The target is an HPt domain-containing protein from Herbaspirillum.

Target sequence: MMPRYQHINPAVLLDAAGQDIPTFLELSATFLDIAPPMYERLHHAIAAGQAADVTLQSHSLKGTVALIGADQLATMLGRIEALSRTASLGEIHALWADLAQVYKETIAEVHLSIRHFQKSAGCSDDSRAG

Starting minibinder sequence: NKLIKKLIKQEKEVLKRFAKKFKKIIKKRMKKKKKKGDKEKVKKIKKKFNQKLKEFYDDLLEYAKDDEDKKLVEKLFKELYEEVLED

The predicted pose of the binder on its target:
Amino acid sequence: MMPRYQHINPAVLLDAAGQDIPTFLELSATFLDIAPPMYERLHHAIAAGQAADVTLQSHSLKGTVALIGADQLATMLGRIEALSRTASLGEIHALWADLAQVYKETIAEVHLSIRHFQKSAGCSDDSRAG
Amino acid sequence: NKLIKKLIKQEKEVLKRFAKKFKKIIKKRMKKKKKKGDKEKVKKIKKKFNQKLKEFYDDLLEYAKDDEDKKLVEKLFKELYEEVLED
């Protein structure tokens, strides 16, 4: 039975992988390598009041989370991007706690999807034997 | 336009990391392309990657102020296309 996802849509990345589970797993792992450093740079730019850097990181992270079908997170990042272009830093700070929570839950769901599709592919038996 | 140059630099780093993974997967599949199904999977993967590249291209163009900015954006996506979608 497929897990229920609140924050990602694995079908988006699976479609990009041509329904190929090994490809899906590699792309999911690549996402997990790229997104956390970008998220931390976004957080730092917000804390430092650096609106241009907020624009930079929020734009790039928005495109990155869209790959995993994280529609809520992408919408929140788009809002941060728009606010940063008008230097509305107070409103950005007000949104941050909610964004951080959605981000954390999004990352957890990517790990959940990896575990689910590894089990479907039988990769667990091969990994255990290694 | 300092912002778009920074955006191009960071988008290049992000997209190259995905492009390298796509290229590695495509190469592995092409070595085993004795089955018709594997060849079709490679075509679908390339098509979907190209569709995503176009989305990033369109989003990045919002920050272009002149033809020089547009040429920088176009150069980025031409390089990524050649890296992944060319044999």

All structures and effects described here come from computational prediction, and none has been measured.

## Variant 1: L3W

L3W, near the start of the binder's first helix, is computed to be unfavorable. Leucine rests against target T55, and tryptophan does the same without finding another partner. Binder Y63 gains a hydrogen bond to target H59 but loses its own contact with T55. The large indole may disturb a spot that the two binder residues share, so leucine stays.

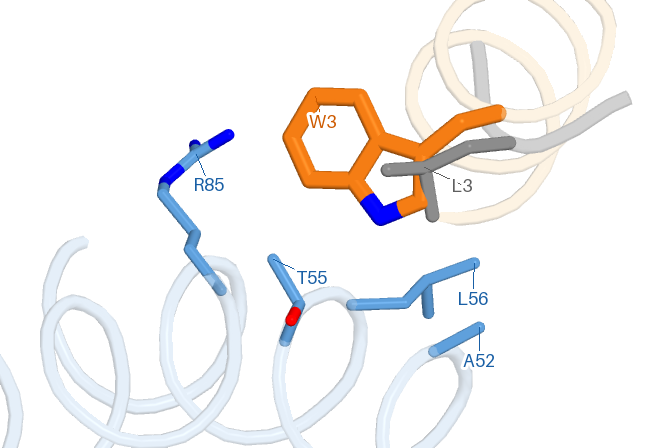
L3W near target A52, T55, L56 and R85, with the old side chain in gray, the new one in orange and target residues in blue. Here and below, any dashes link polar atoms that lie close in one sampled model; the discussion ignores those that don't recur across predictions.

## Variant 2: K48L

With K48L in the binder's second helix, predicted affinity falls. The lysine lies against target D15 and A16 and forms a salt bridge with D15, whereas leucine reaches only A16. A hydrocarbon side chain cannot pair with the aspartate, which probably accounts for the loss. Lysine is kept.

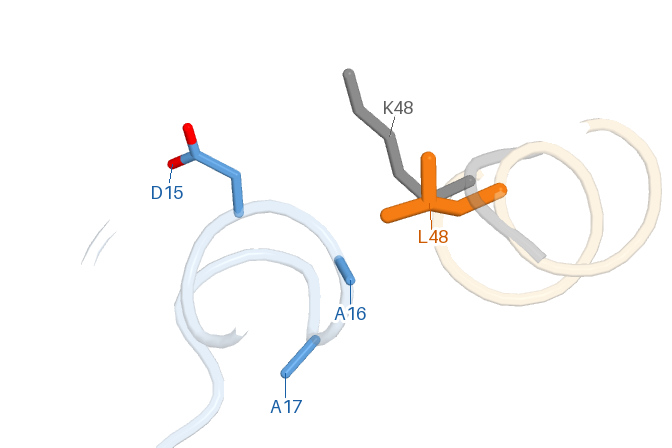
K48L beside target D15, A16 and A17.

## Variant 3: E11Y

E11Y, in the first helix, leaves predicted affinity about the same. Glutamate touches target S60 and hydrogen bonds to it. Tyrosine still touches S60, but also lies against target H59 and moves the hydrogen bond there.

Elsewhere, binder V14 picks up target M38 and binder D59 bonds to H59, while binder Q10 loses its bond to S60 and binder Y63 comes away from target T55 and R85. Gains and losses appear to cancel, and the parent sequence is unchanged.

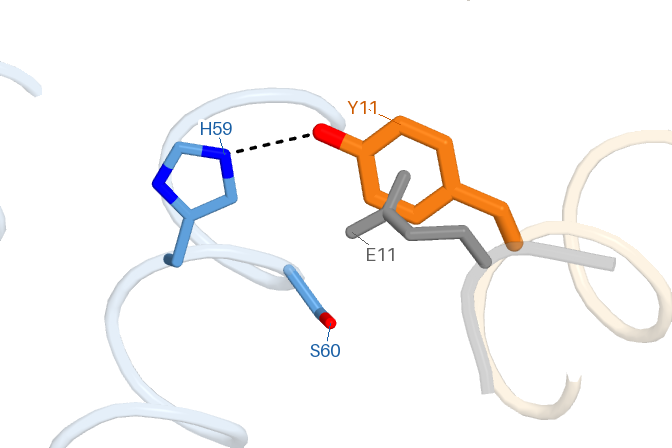
E11Y with target H59 and S60.

## Variant 4: F18A

The F18A variant is predicted to bind far more weakly. In the parent sequence, this first-helix phenylalanine sits among target T30, F31, I34 and L67, a largely hydrophobic patch. With alanine, no reliable binding arrangement emerges, so there are no new contacts to compare. A methyl group presumably leaves most of the patch uncovered, and the mutation is dropped.

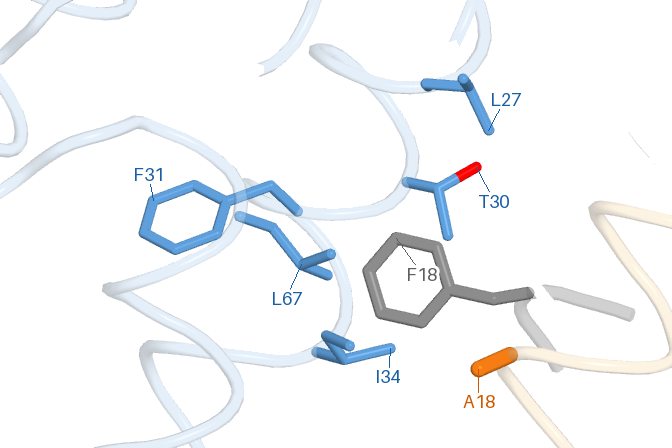
F18A with target L27, T30, F31, I34 and L67.

## Variant 5: L7F

The predicted effect of L7F, in the first helix, is strongly negative. Leucine fits against target L56 and H59, while phenylalanine keeps L56 but trades H59 for target S60.

The neighbors move too. Binder L3 slides from target T55 to A52, and binder Q10 loses both its contact with L56 and its hydrogen bond to S60. The rigid ring seems to fit poorly enough to unsettle this end of the helix. Leucine remains.

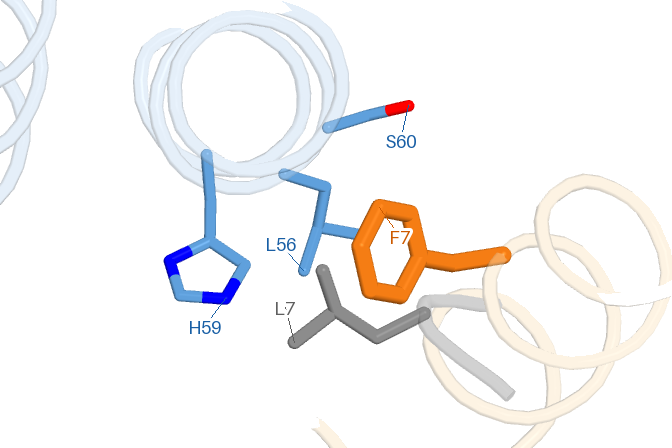
L7F next to target L56, H59 and S60.

## Variant 6: E11R

Predicted affinity falls when the binder carries E11R. Arginine hydrogen bonds to target H59 but gives up all of glutamate's contact with target S60. Tyrosine also bonded to H59, yet stayed against S60 and cost nothing overall. Leaving the serine may therefore be the problem, although the reversed charge could contribute. Arginine is not adopted.

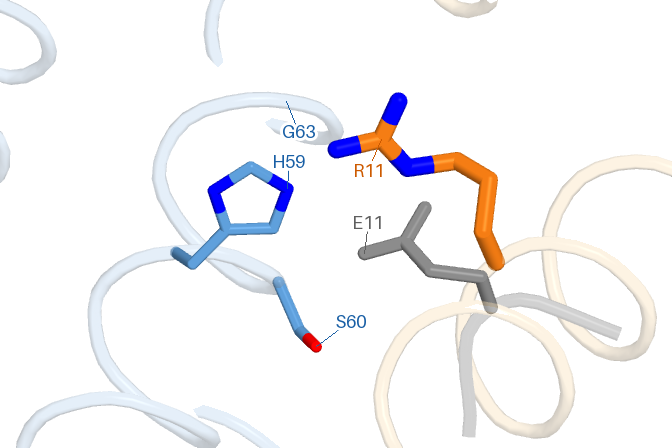
E11R near target H59, S60 and G63.

## Variant 7: F18P

F18P is computed to be highly unfavorable. Proline touches only target M38, in place of the T30, F31, I34 and L67 patch, and the binder shifts on the target. Binder L7 moves from target H59 to T55, binder E11 and V14 meet target L56, and binder Q10 loses its hydrogen bonds to target Q57 and S60.

Proline lacks a backbone NH and tends to distort helices, which may compound the loss of the aromatic ring. The parent sequence keeps F18.

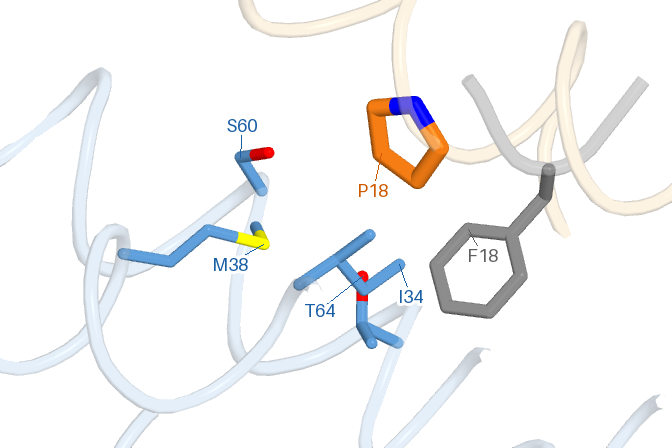
F18P, with the old binder overlaid on the new pose, near target I34, M38, S60 and T64.

## Variant 8: V14A

V14A, one helical turn before binder F18, brings a large drop in predicted affinity. Valine contacts target I34, which F18 also touches, and the alanine variant cannot be placed on the target with confidence. Valine's branched side chain may complete the hydrophobic cluster around I34, making it more important than its modest contact suggests. It is retained.

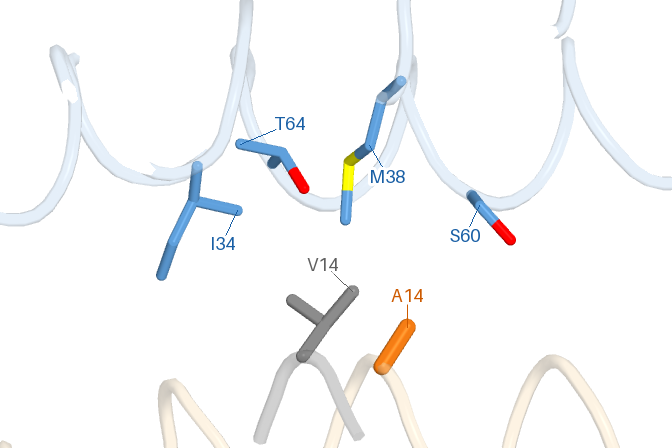
V14A with target I34, M38, S60 and T64.

## Variant 9: I45L

In the second helix, I45L is computed to be roughly neutral. Isoleucine touches target A17, and leucine instead touches the adjacent loop residue, target G18. The two side chains match in size and hydrophobicity, and this spot seems indifferent to their branching. With no gain, isoleucine stays.

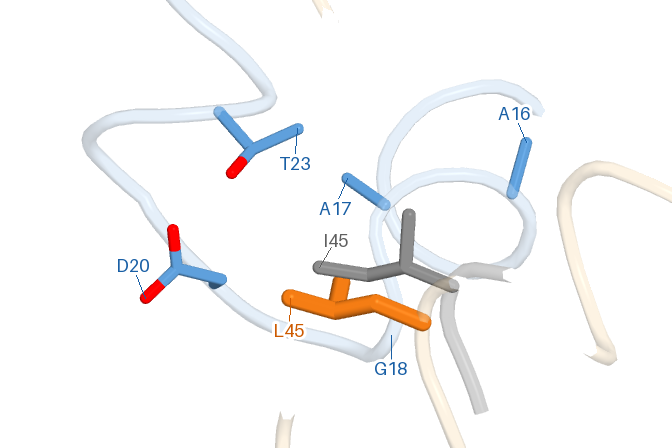
I45L near target A16, A17, G18, D20 and T23.

## Variant 10: F18T

For F18T, the predicted effect is strongly negative. Phenylalanine's seat on target T30, F31, I34 and L67 gives way to a complex too uncertain to interpret. Threonine is short, partly polar and a poor helix former. Together with alanine and proline, it suggests that this patch needs a large hydrophobic side chain. The mutation is discarded.

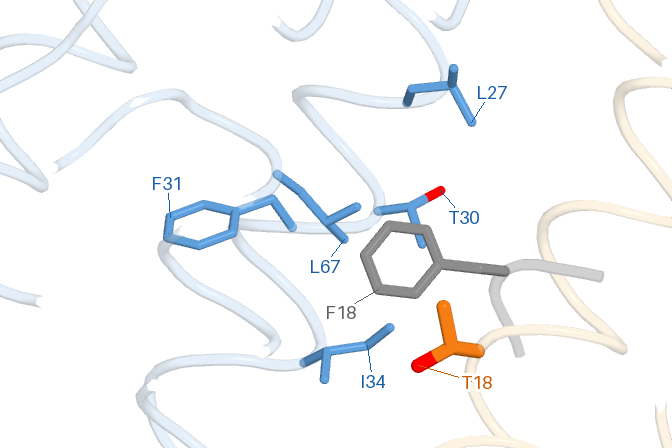
F18T with target L27, T30, F31, I34 and L67.

## Variant 11: L7I

The binder with L7I is predicted to bind more weakly. Isoleucine touches target L56 and H59 just as leucine does, and binder E11 even gains a contact with H59, so the contacts do not explain the decline. Given the larger loss with phenylalanine, the site may depend on leucine's particular shape, and L7 stays in place.

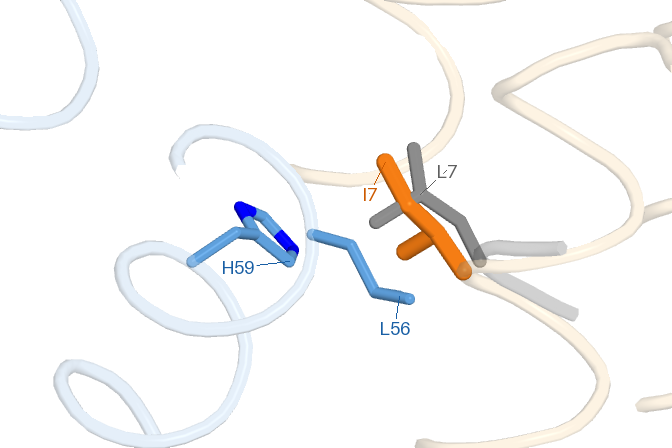
L7I against target L56 and H59.

## Variant 12: I25E

With I25E, farther along the first helix, predicted affinity rises. Glutamate lies against target T23 and E26, as isoleucine did, and it brings a negative charge close to E26, which would ordinarily be repulsive. The contacts offer no explanation for the gain.

Glutamate might suit a polar, partly exposed position, or stabilize a helix rich in lysine and arginine, but both ideas are conjecture. I25E becomes part of the parent sequence.

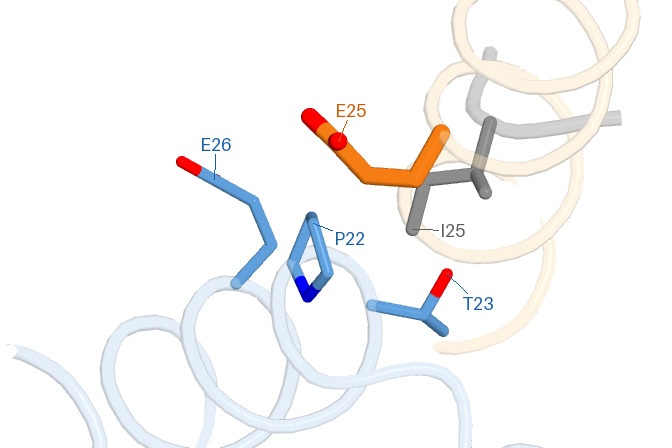
I25E beside target P22, T23 and E26.

## Variant 13: Y63G

Predicted affinity falls sharply with Y63G in the second helix. Tyrosine spans target T55, H59 and R85 and hydrogen bonds to target E81, while glycine makes no lasting contact. Farther away, binder F18 loses its contact with target T64.

The ring and hydroxyl seem well suited to this polar surface. Glycine removes both and may also loosen the helix, and this variant cannot separate those effects. Tyrosine is kept.

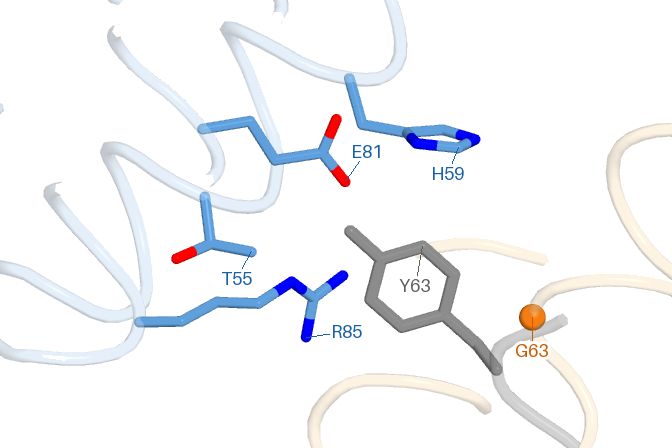
Y63G with target T55, H59, E81 and R85.

## Variant 14: E11D

E11D is computed to be favorable. Glutamate hydrogen bonds only to target S60, whereas aspartate, shorter by one methylene, bonds to both S60 and target H59 and rests against the histidine.

Binder Q10 adds a hydrogen bond to the backbone of target L56, binder F56 meets target A66, and binder L60 meets H59. Contacts are lost between binder K6 and target L56 and between binder K52 and target L67.

Neither tyrosine nor arginine bonded to H59 and S60 together, so bridging the pair is a plausible source of the gain. E11D joins I25E in the parent sequence.

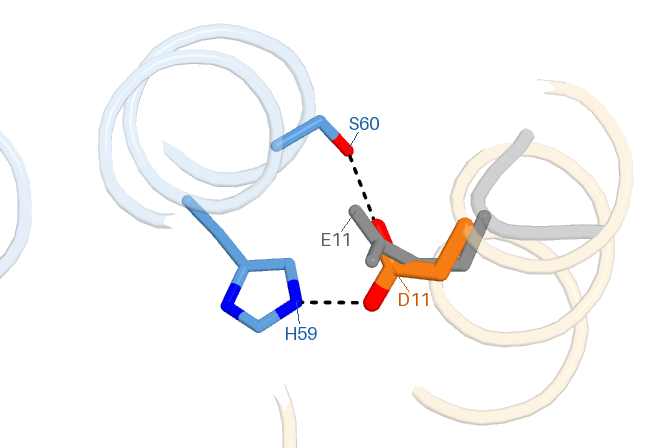
E11D with target H59 and S60.

## Variant 15: K44R

K44R, in the second helix, has a negative predicted effect. Although K44 touched target G18 in the starting design, it has no persistent target contact in the current parent sequence, and neither does arginine.

Binder K6 regains target L56, while binder F49 and F56 lose target A16 and A66, respectively. The effect may be indirect, through the seating of the helix, but nothing at position 44 accounts for it. Lysine remains.

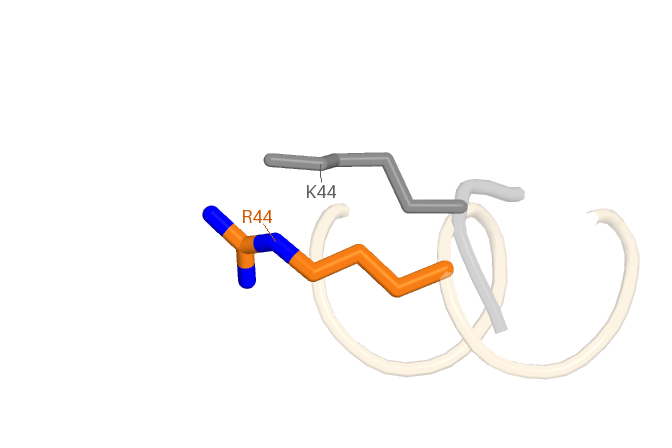
K44R, with no target residue close enough to be drawn.

## Variant 16: D59A

D59A, also in the second helix, is computed to be unfavorable. The binder's aspartate forms a salt bridge with target K62, though it also sits near the like charge of target E81. Alanine has neither interaction and only grazes target H59.

Binder I45, K48 and K52 gain contacts with target A17, A16 and L67, respectively, while binder F49 and F56 lose target A16 and A66. The salt bridge appears to be worth more than relief from the repulsion, so aspartate is retained.

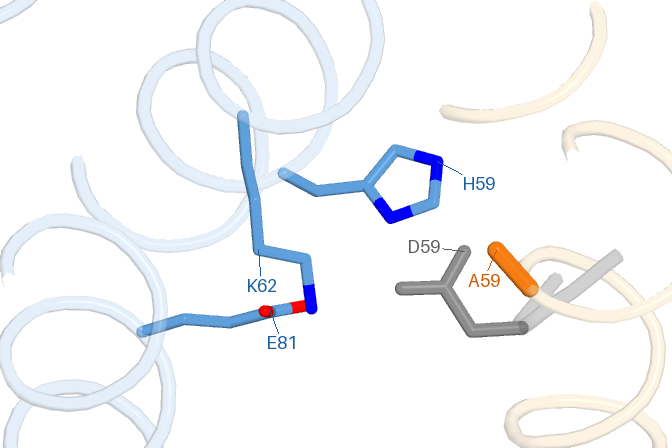
D59A near target H59, K62 and E81.

## Variant 17: F18Y

The F18Y variant is predicted to bind more weakly. Phenylalanine now contacts target L27, T30, F31, I34, T64 and L67. Tyrosine keeps most of these, but no longer touches T64 and swaps side-chain packing with F31 for a hydrogen bond to its backbone.

Binder E25 approaches the like charge of target D20, and binder K21 leaves target T30. Along the second helix, binder K48 and K52 gain contacts while F49 and F56 lose some.

Keeping the ring probably explains why the loss is smaller than with alanine, proline or threonine. Still, one hydrogen bond may not repay the cost of putting a hydroxyl in a hydrophobic patch. Phenylalanine stays.

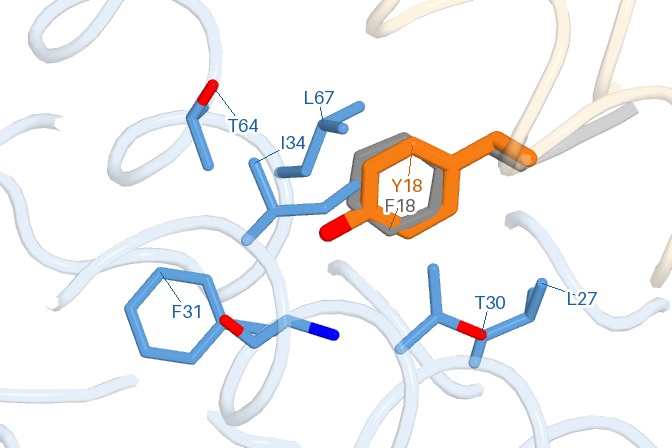
F18Y among target L27, T30, F31, I34, T64 and L67.

## The resulting design

The best design carries E11D and I25E. It is predicted to bind far more tightly than the starting minibinder, and its interface is modelled with confidence.

Final sequence: NKLIKKLIKQDKEVLKRFAKKFKKEIKKRMKKKKKKGDKEKVKKIKKKFNQKLKEFYDDLLEYAKDDEDKKLVEKLFKELYEEVLED

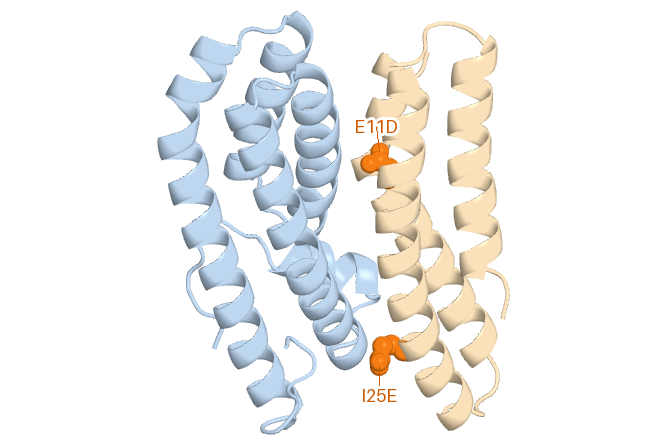
The final complex, with the target in pale blue, the binder in pale orange and the side chains that differ from the start as orange spheres.

## What this target wants

The predictions favor a hydrophobic center, with phenylalanine at binder position 18 against target L27, F31, I34 and L67, and valine at 14 beside I34. They also favor leucine at 7 on target L56 and H59, and tyrosine at 63, lying on target T55 and R85 and bonding to E81.

Around these, the predictions favor well-placed polar groups: aspartate at binder position 11 to bridge target H59 and S60, lysine at 48 for target D15, and aspartate at 59 for target K62. Glutamate is preferred to isoleucine at 25 for reasons that remain unclear, and position 45 accepts isoleucine or leucine.

The largest predicted losses come from shrinking binder residues 14, 18 or 63, or placing phenylalanine at 7. Tryptophan at 3, arginine at 11 and removal of the salt bridge at 48 or 59 are also disfavored. Even conservative mutations call for care, since L7I, F18Y and K44R each lower predicted affinity.